The binder, an antibody Fv, covers a patch of helices and strands on a DUF4258 domain-containing protein from an uncultured archaeon. This surface is rich in lysine, arginine and histidine, with nonpolar side chains lying between them.

Target: MKIIFTNHAKVKFKILERHGFKITEDHIKETVENPASKTHGRKDRLIMQRPFDDTHMLRVICEVESNDNVKVIMFYPARRDRYEN

Starting design: VH: EVQLVESGPALVKPTQTLTLTCSFSGFSLSTSGVFVSWIRQPPGKALEWLALIDVSSDENYITYSSSLKTRLTISKDTSKSQVVLTMTNMDPVDTATYYCARTLLLSDAYRFIFDLWGRGTLVTVSS VL: QPVLTQPPSASGTPGQRVTISCSGSSSFDSGVEISWYQQVPGTAPKLLIYGNSERASGVPDRFSGSKSATSASLAISGLQSEDEADYYCAALDVSDSDVMVFGGGTKLTVL

In silico complex, binder last:
């Protein structure tokens, strides 16, 4: 399994860091490989979540490609209290 | 005072390219997470988000409506406090009021809100 | 076609409680956050609710928002004539890159 980032996703690390969220590629890989929650979204996309810090979950939206590569479409931090609702 | 003002032609012909300018003032550009969006509303119809661009940093973070992205280009000139939207191949169905709006990325979570809107500018597409 | 579906209209009389629903093409999960905008006829929209339930500055507490796994709701208690407006939900489309989506809007009539 190989994890692929779009150019849009790559720029997002910088914006999030500037906004106070130090999310790295390793955080994304851990969430994809060991999700605490895994659900299906639109367009056959998977939504994977894992605790990030005391108040946030990391959400990763991805597609599994025909060659079993995992393409990261989008990711963002979400509040942990919303995870439990 | 914080303001956004839309400007551009009131009338365009089918197939022409529309260029709209959003002039904003009173924004604190030292604050992270400040964007400008374009949203349109056909007469009597719903709001439709078009695009956003980061105006609070030198990064060119841009995203477009999925259905319209092949027709849209958004750019900025922060020295002039302006954001420009172009939309190619205009059609009568694109007749709408076009708004620009301040879009904030909130610090407690990853969420965008449109907290301040311009008055809008009506663009009619007709031969 | 919008991802978010709202009833096209709603009505109530002064003093009543009215709810306006917003549902997605797929179920909402805990990471989806809904905001609500009010548009009085002839004016630009105004932010009412963000983060599912947080009121924007200056919004009366008779406006409230909530979200479940299947829908989001805007509730207006103590309905007043000035509440007559169009109401839009909005969200980040979690199945796509940072694409913001509005619902189709609900015209609220105060009888």

The structures here are modeled, so every effect on binding is a prediction rather than a measurement. Numbering runs sequentially along each chain, without an antibody scheme. Each variant is built on the working design, the best one so far.

## Variant 1

Light-chain D29Y+L92E+D98Q changes a leucine resting on target M74 and the aspartates that pair with target R59 and K12. After these mutations, the binder is predicted to hold the target far more loosely than the starting design does. No reliable pose emerges. Lost charge pairing or an acid beside methionine could be responsible.

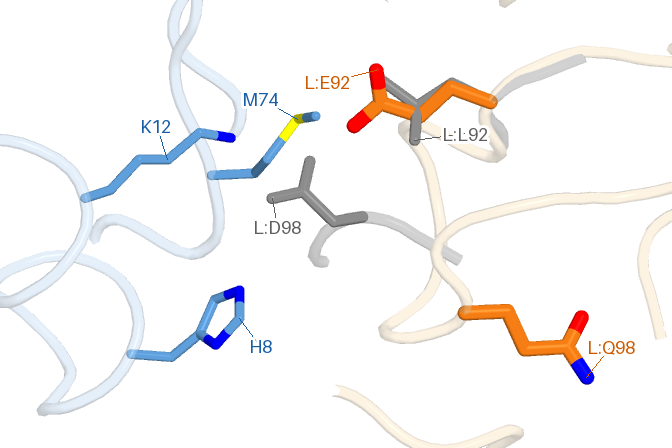
Light-chain D98Q+L92E laid onto the earlier pose near target H8, K12 and M74, with old side chains gray, new ones orange and target residues blue. Dashes in these pictures mark polar contacts in a single prediction; the text follows the consensus of the predictions, so the two can differ.

## Variant 2

Light-chain L92Y+D93L replaces the same leucine and the aspartate that bridges to target R42. Put simply, the pair is expected to make this binder stick much less tightly. Its placement is uncertain, so crowding by tyrosine and loss of the salt bridge are only possible causes.

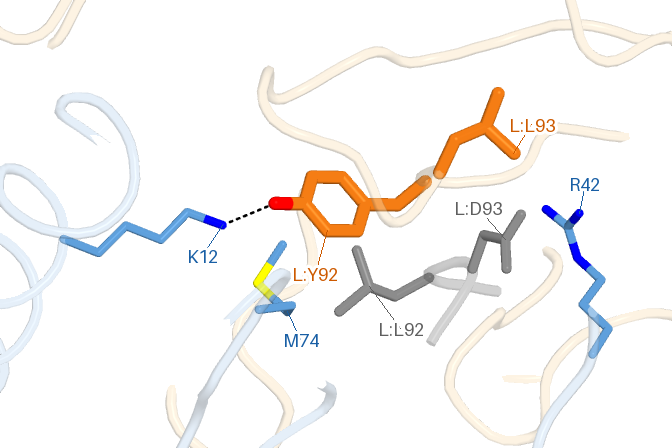
Light-chain L92Y+D93L with target K12, R42 and M74.

## Variant 3

In heavy-chain Y61K+L105I+S107F, the original tyrosine lies against target H8, V11 and I15, while the other residues hydrogen-bond through their backbones to target H19. The combination yields a binder computed to grip far less firmly than the working design. The new contacts cannot be assigned, though lysine seems a poor substitute for a ring on this basic helix.

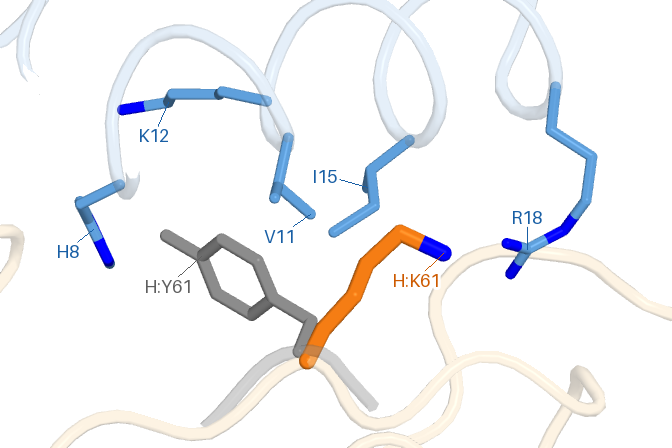
Heavy-chain Y61K laid onto the earlier pose beside target H8, V11, K12, I15 and R18.

## Variant 4

Heavy-chain Y110F + light-chain S30E alters a serine touching target Y83 and a tyrosine that hydrogen-bonds to target K12 amid L16, Y76 and P77. Once both are introduced, the binder becomes a weaker one in the prediction. There is no dependable pose, but phenylalanine lacks the hydroxyl that probably engages the lysine.

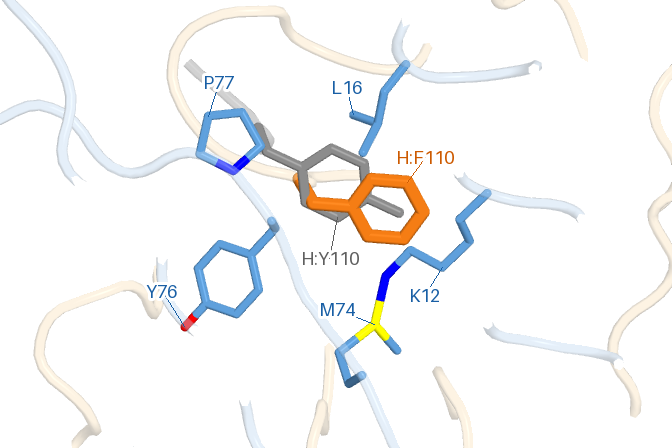
Heavy-chain Y110F among target K12, L16, M74, Y76 and P77.

## Variant 5

Light-chain D29S removes the acid paired with target R59. After this mutation, the modeled binder holds on about as tightly as the working design, which stays unchanged. Serine only grazes R59, but the backbone of light-chain S30 gains a hydrogen bond to it, perhaps compensating.

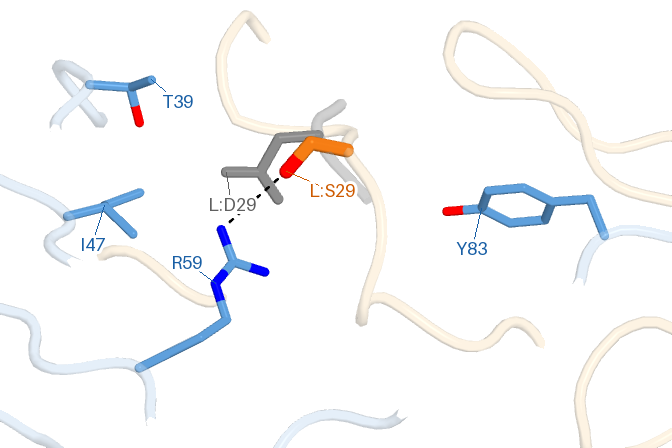
Light-chain D29S near target T39, I47, R59 and Y83.

## Variant 6

Light-chain S97E lengthens a CDR-L3 residue that sits against target H8. Put simply, it is predicted to make this binder stick more tightly, and it is carried forward. Glutamate keeps the H8 contact and reaches target I73, while light-chain D96 gains a salt bridge with target R42. Greater reach and negative charge both plausibly suit this basic surface.

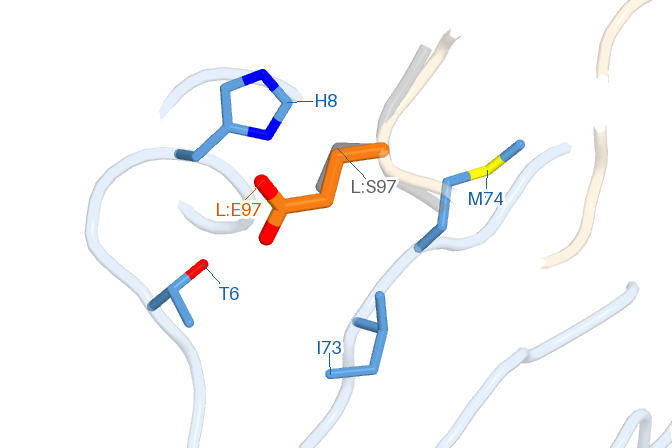
Light-chain S97E with target T6, H8, I73 and M74.

## Variant 7

Light-chain S30E replaces a serine that now hydrogen-bonds to target E84. It yields a binder expected to grip about as firmly as the working design, and it is not kept. Glutamate bonds to target Q49 and Y83 instead, apparently an even trade. This points toward heavy-chain Y110F as the costly part of variant 4.

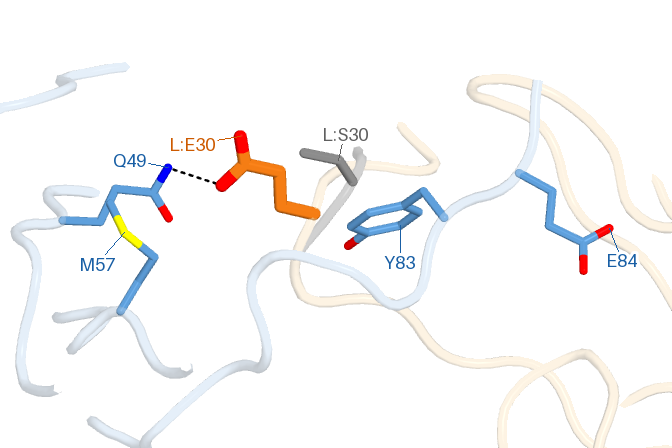
Light-chain S30E near target Q49, M57, Y83 and E84.

## Variant 8

Heavy-chain D108G strips the side chain from a CDR-H3 residue that pairs with target R79 and bonds through its backbone to target H56. Once it is introduced, predicted binding weakens. Glycine merely brushes target H19, F21 and H56, and heavy-chain A109 loses contact with R79. The aspartate probably anchors this part of the loop.

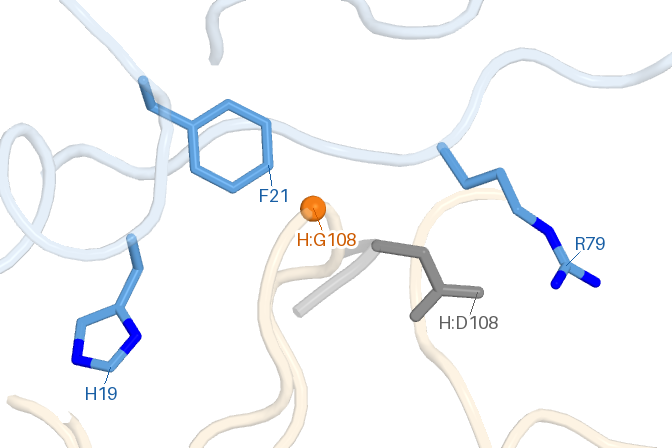
Heavy-chain D108G with target H19, F21 and R79.

## Variant 9

Heavy-chain Y61E+S107T + light-chain E33D changes the ring on target H8, V11 and I15, a serine bonded to target H19, and an acid paired with target R79. After these mutations, the binder is computed to hold on more loosely than the working design.

Heavy-chain E61 forms salt bridges with target K12 and R18 but retains only I15 from the old packing. Backbone bonds from CDR-H3 to target H19 disappear, and the shorter light-chain D33 has no lasting partner. The new charge pairs apparently cannot repay these losses.

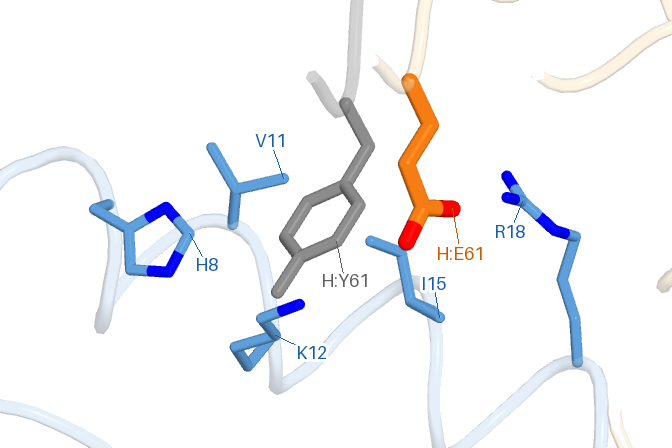
Heavy-chain Y61E beside target H8, V11, K12, I15 and R18.

## Variant 10

Light-chain G31Y+S95F replaces a glycine that hydrogen-bonds to target Y76 and a serine that bonds to target R42 and R45. Put simply, the pair makes the modeled binder stick more tightly, and both mutations join the working design.

Light-chain Y31 spreads over target Q49, M57, R59, A78 and R79. Light-chain F95 meets target G41, R42, R45 and I47 and preserves the backbone bond to R45. The added packing seems to outweigh salt bridges lost by light-chain D96, although neither ring is tested alone.

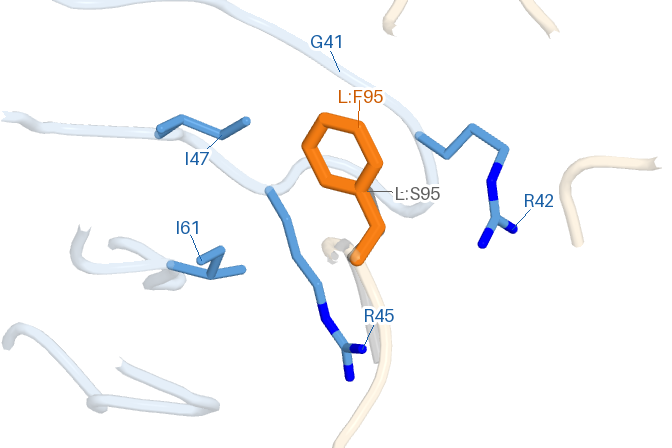
Light-chain S95F with target G41, R42, R45, I47 and I61.

## Variant 11

Heavy-chain Y61H + light-chain D96Q alters the tyrosine covering target H8, V11, K12 and I15 and an aspartate now paired with target K43. Once they are introduced, the binder is expected to become weaker. Histidine packs only against I15, and glutamine touches K43 without pairing charges. Either loss could matter.

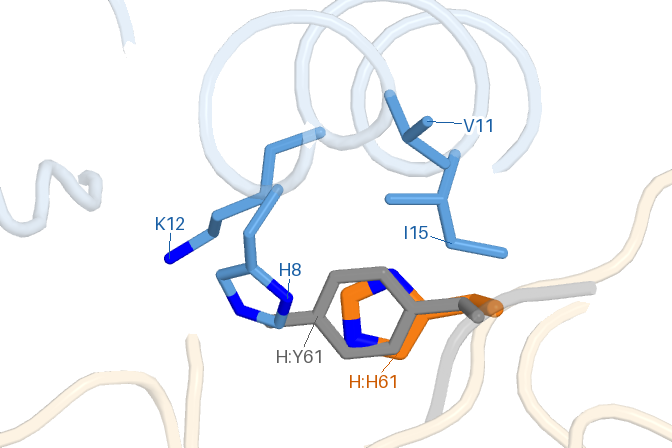
Heavy-chain Y61H near target H8, V11, K12 and I15.

## Variant 12

Heavy-chain D108G returns on the updated working design, where the aspartate still engages target H56 and R79. After the mutation, the binder is predicted to hold on more loosely. Glycine again makes only glancing contacts, and a new salt bridge from light-chain D96 to target R45 does not appear to compensate.

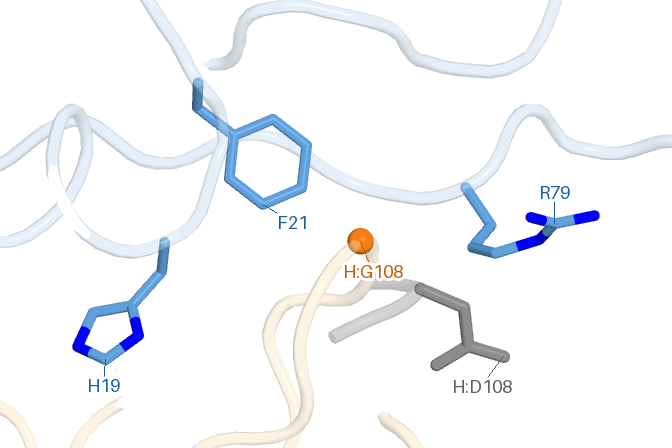
Heavy-chain D108G beside target H19, F21 and R79.

## Variant 13

Heavy-chain L106I + light-chain D29Y+V99T changes a leucine whose backbone bonds to target H19, the aspartate paired with target R59, and a valine with no stable target contact. The set yields a binder computed to grip more firmly than the working design, and all of it is carried forward.

None of the new residues touches the target consistently. Elsewhere, heavy-chain S32 and G33 gain contacts with target H19 and heavy-chain E59 pairs with target K14, while heavy-chain L105 loses its bond to H19. The loops may settle differently, but the contacts give no clear explanation.

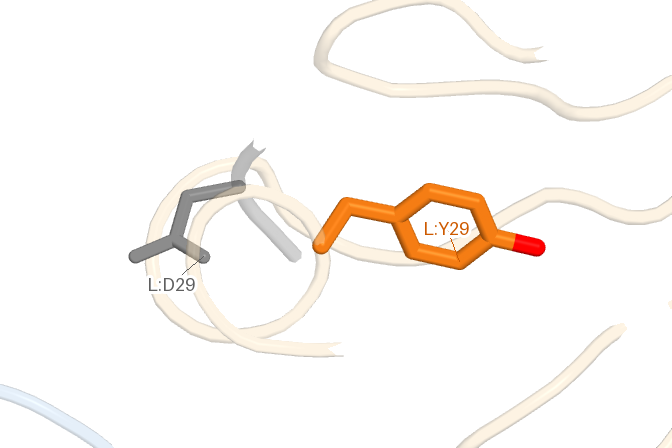
Light-chain D29Y, with the old binder laid onto the new pose and no target residue near enough to draw.

## Variant 14

Heavy-chain L105P+D108G+Y110F alters CDR-H3 where leucine touches target H19, aspartate engages target H56 and R79, and tyrosine hydrogen-bonds to target K12. Once these are introduced, the modeled binder becomes weaker. Proline still touches H19, but the R79 salt bridge and K12 hydrogen bond vanish. The ring also shifts from target M74, Y76 and P77 toward I15 and H19. Several losses probably contribute.

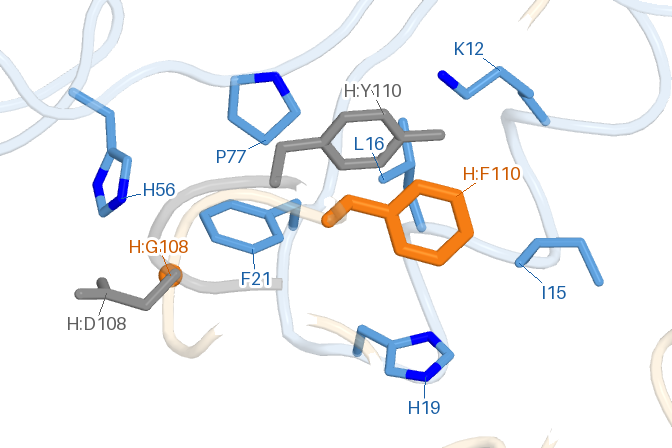
Heavy-chain Y110F+D108G with target K12, I15, L16, H19, F21, H56 and P77.

## Variant 15

Light-chain S30E now replaces a serine with no regular target partner. Put simply, the binder is expected to stick much as before, and the mutation is not retained. Glutamate only skims target E84, suggesting that this position contributes little.

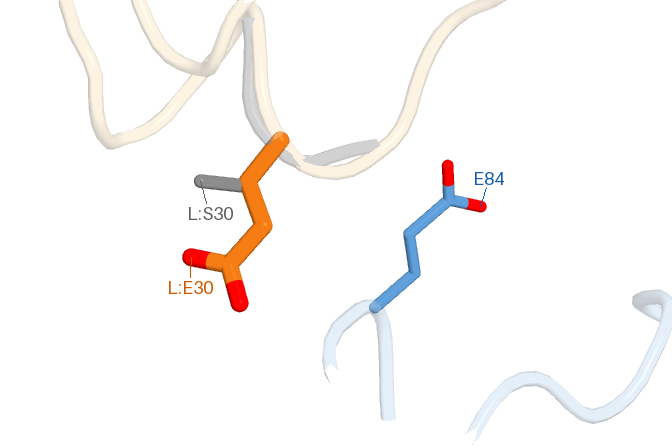
Light-chain S30E near target E84.

## Variant 16

Heavy-chain L105P alone replaces the leucine against target H19. It yields a binder predicted to grip less firmly than the working design. Proline maintains that contact, but heavy-chain S32 and G33 lose theirs with H19. Its constrained backbone may disturb how CDR-H3 and CDR-H1 fit around the histidine.

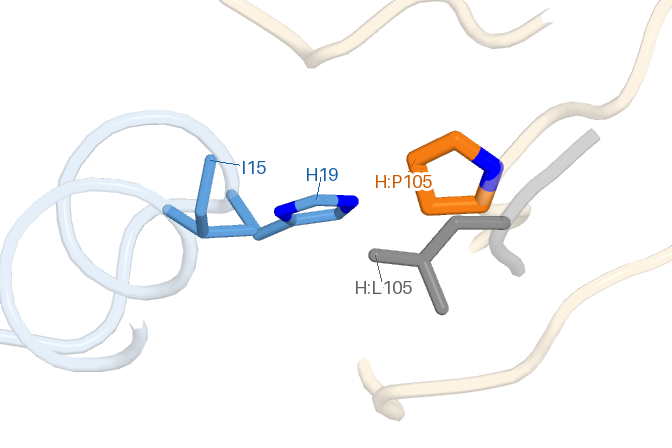
Heavy-chain L105P with target I15 and H19.

## Final design

The best design is variant 13, predicted to bind far more tightly than the start. It carries heavy-chain L106I and light-chain D29Y+G31Y+S95F+S97E+V99T.

Final sequence: VH: EVQLVESGPALVKPTQTLTLTCSFSGFSLSTSGVFVSWIRQPPGKALEWLALIDVSSDENYITYSSSLKTRLTISKDTSKSQVVLTMTNMDPVDTATYYCARTLLISDAYRFIFDLWGRGTLVTVSS VL: QPVLTQPPSASGTPGQRVTISCSGSSSFYSYVEISWYQQVPGTAPKLLIYGNSERASGVPDRFSGSKSATSASLAISGLQSEDEADYYCAALDVFDEDTMVFGGGTKLTVL

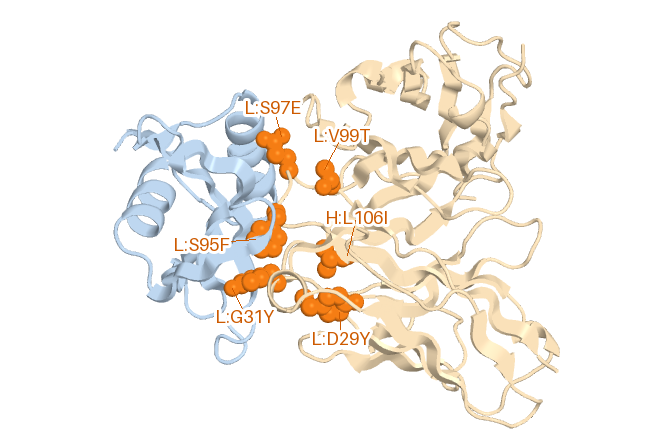
The whole final complex, with the target pale blue, the binder pale orange and side chains that differ from the start as orange spheres.

The predictions favor acids placed against the target's basic residues, together with aromatic packing. On the heavy chain, the clearest cases are D108 opposite target R79 and leucine rather than proline at 105, beside target H19. Tyrosines at heavy-chain 61, on the target helix, and 110, between target K12 and Y76, also appear preferred, though that evidence comes from combined mutations.

On the light chain, the predictions favor E97 reaching target H8 and I73, and the Y31 and F95 pair over the target's strands. Light-chain L92, D93 and D98 seem worth preserving against target M74, R42 and K12, whereas light-chain positions 29 and 30 tolerate change. The models argue against glycine at heavy-chain 108 and against giving up aromatic coverage for charge alone.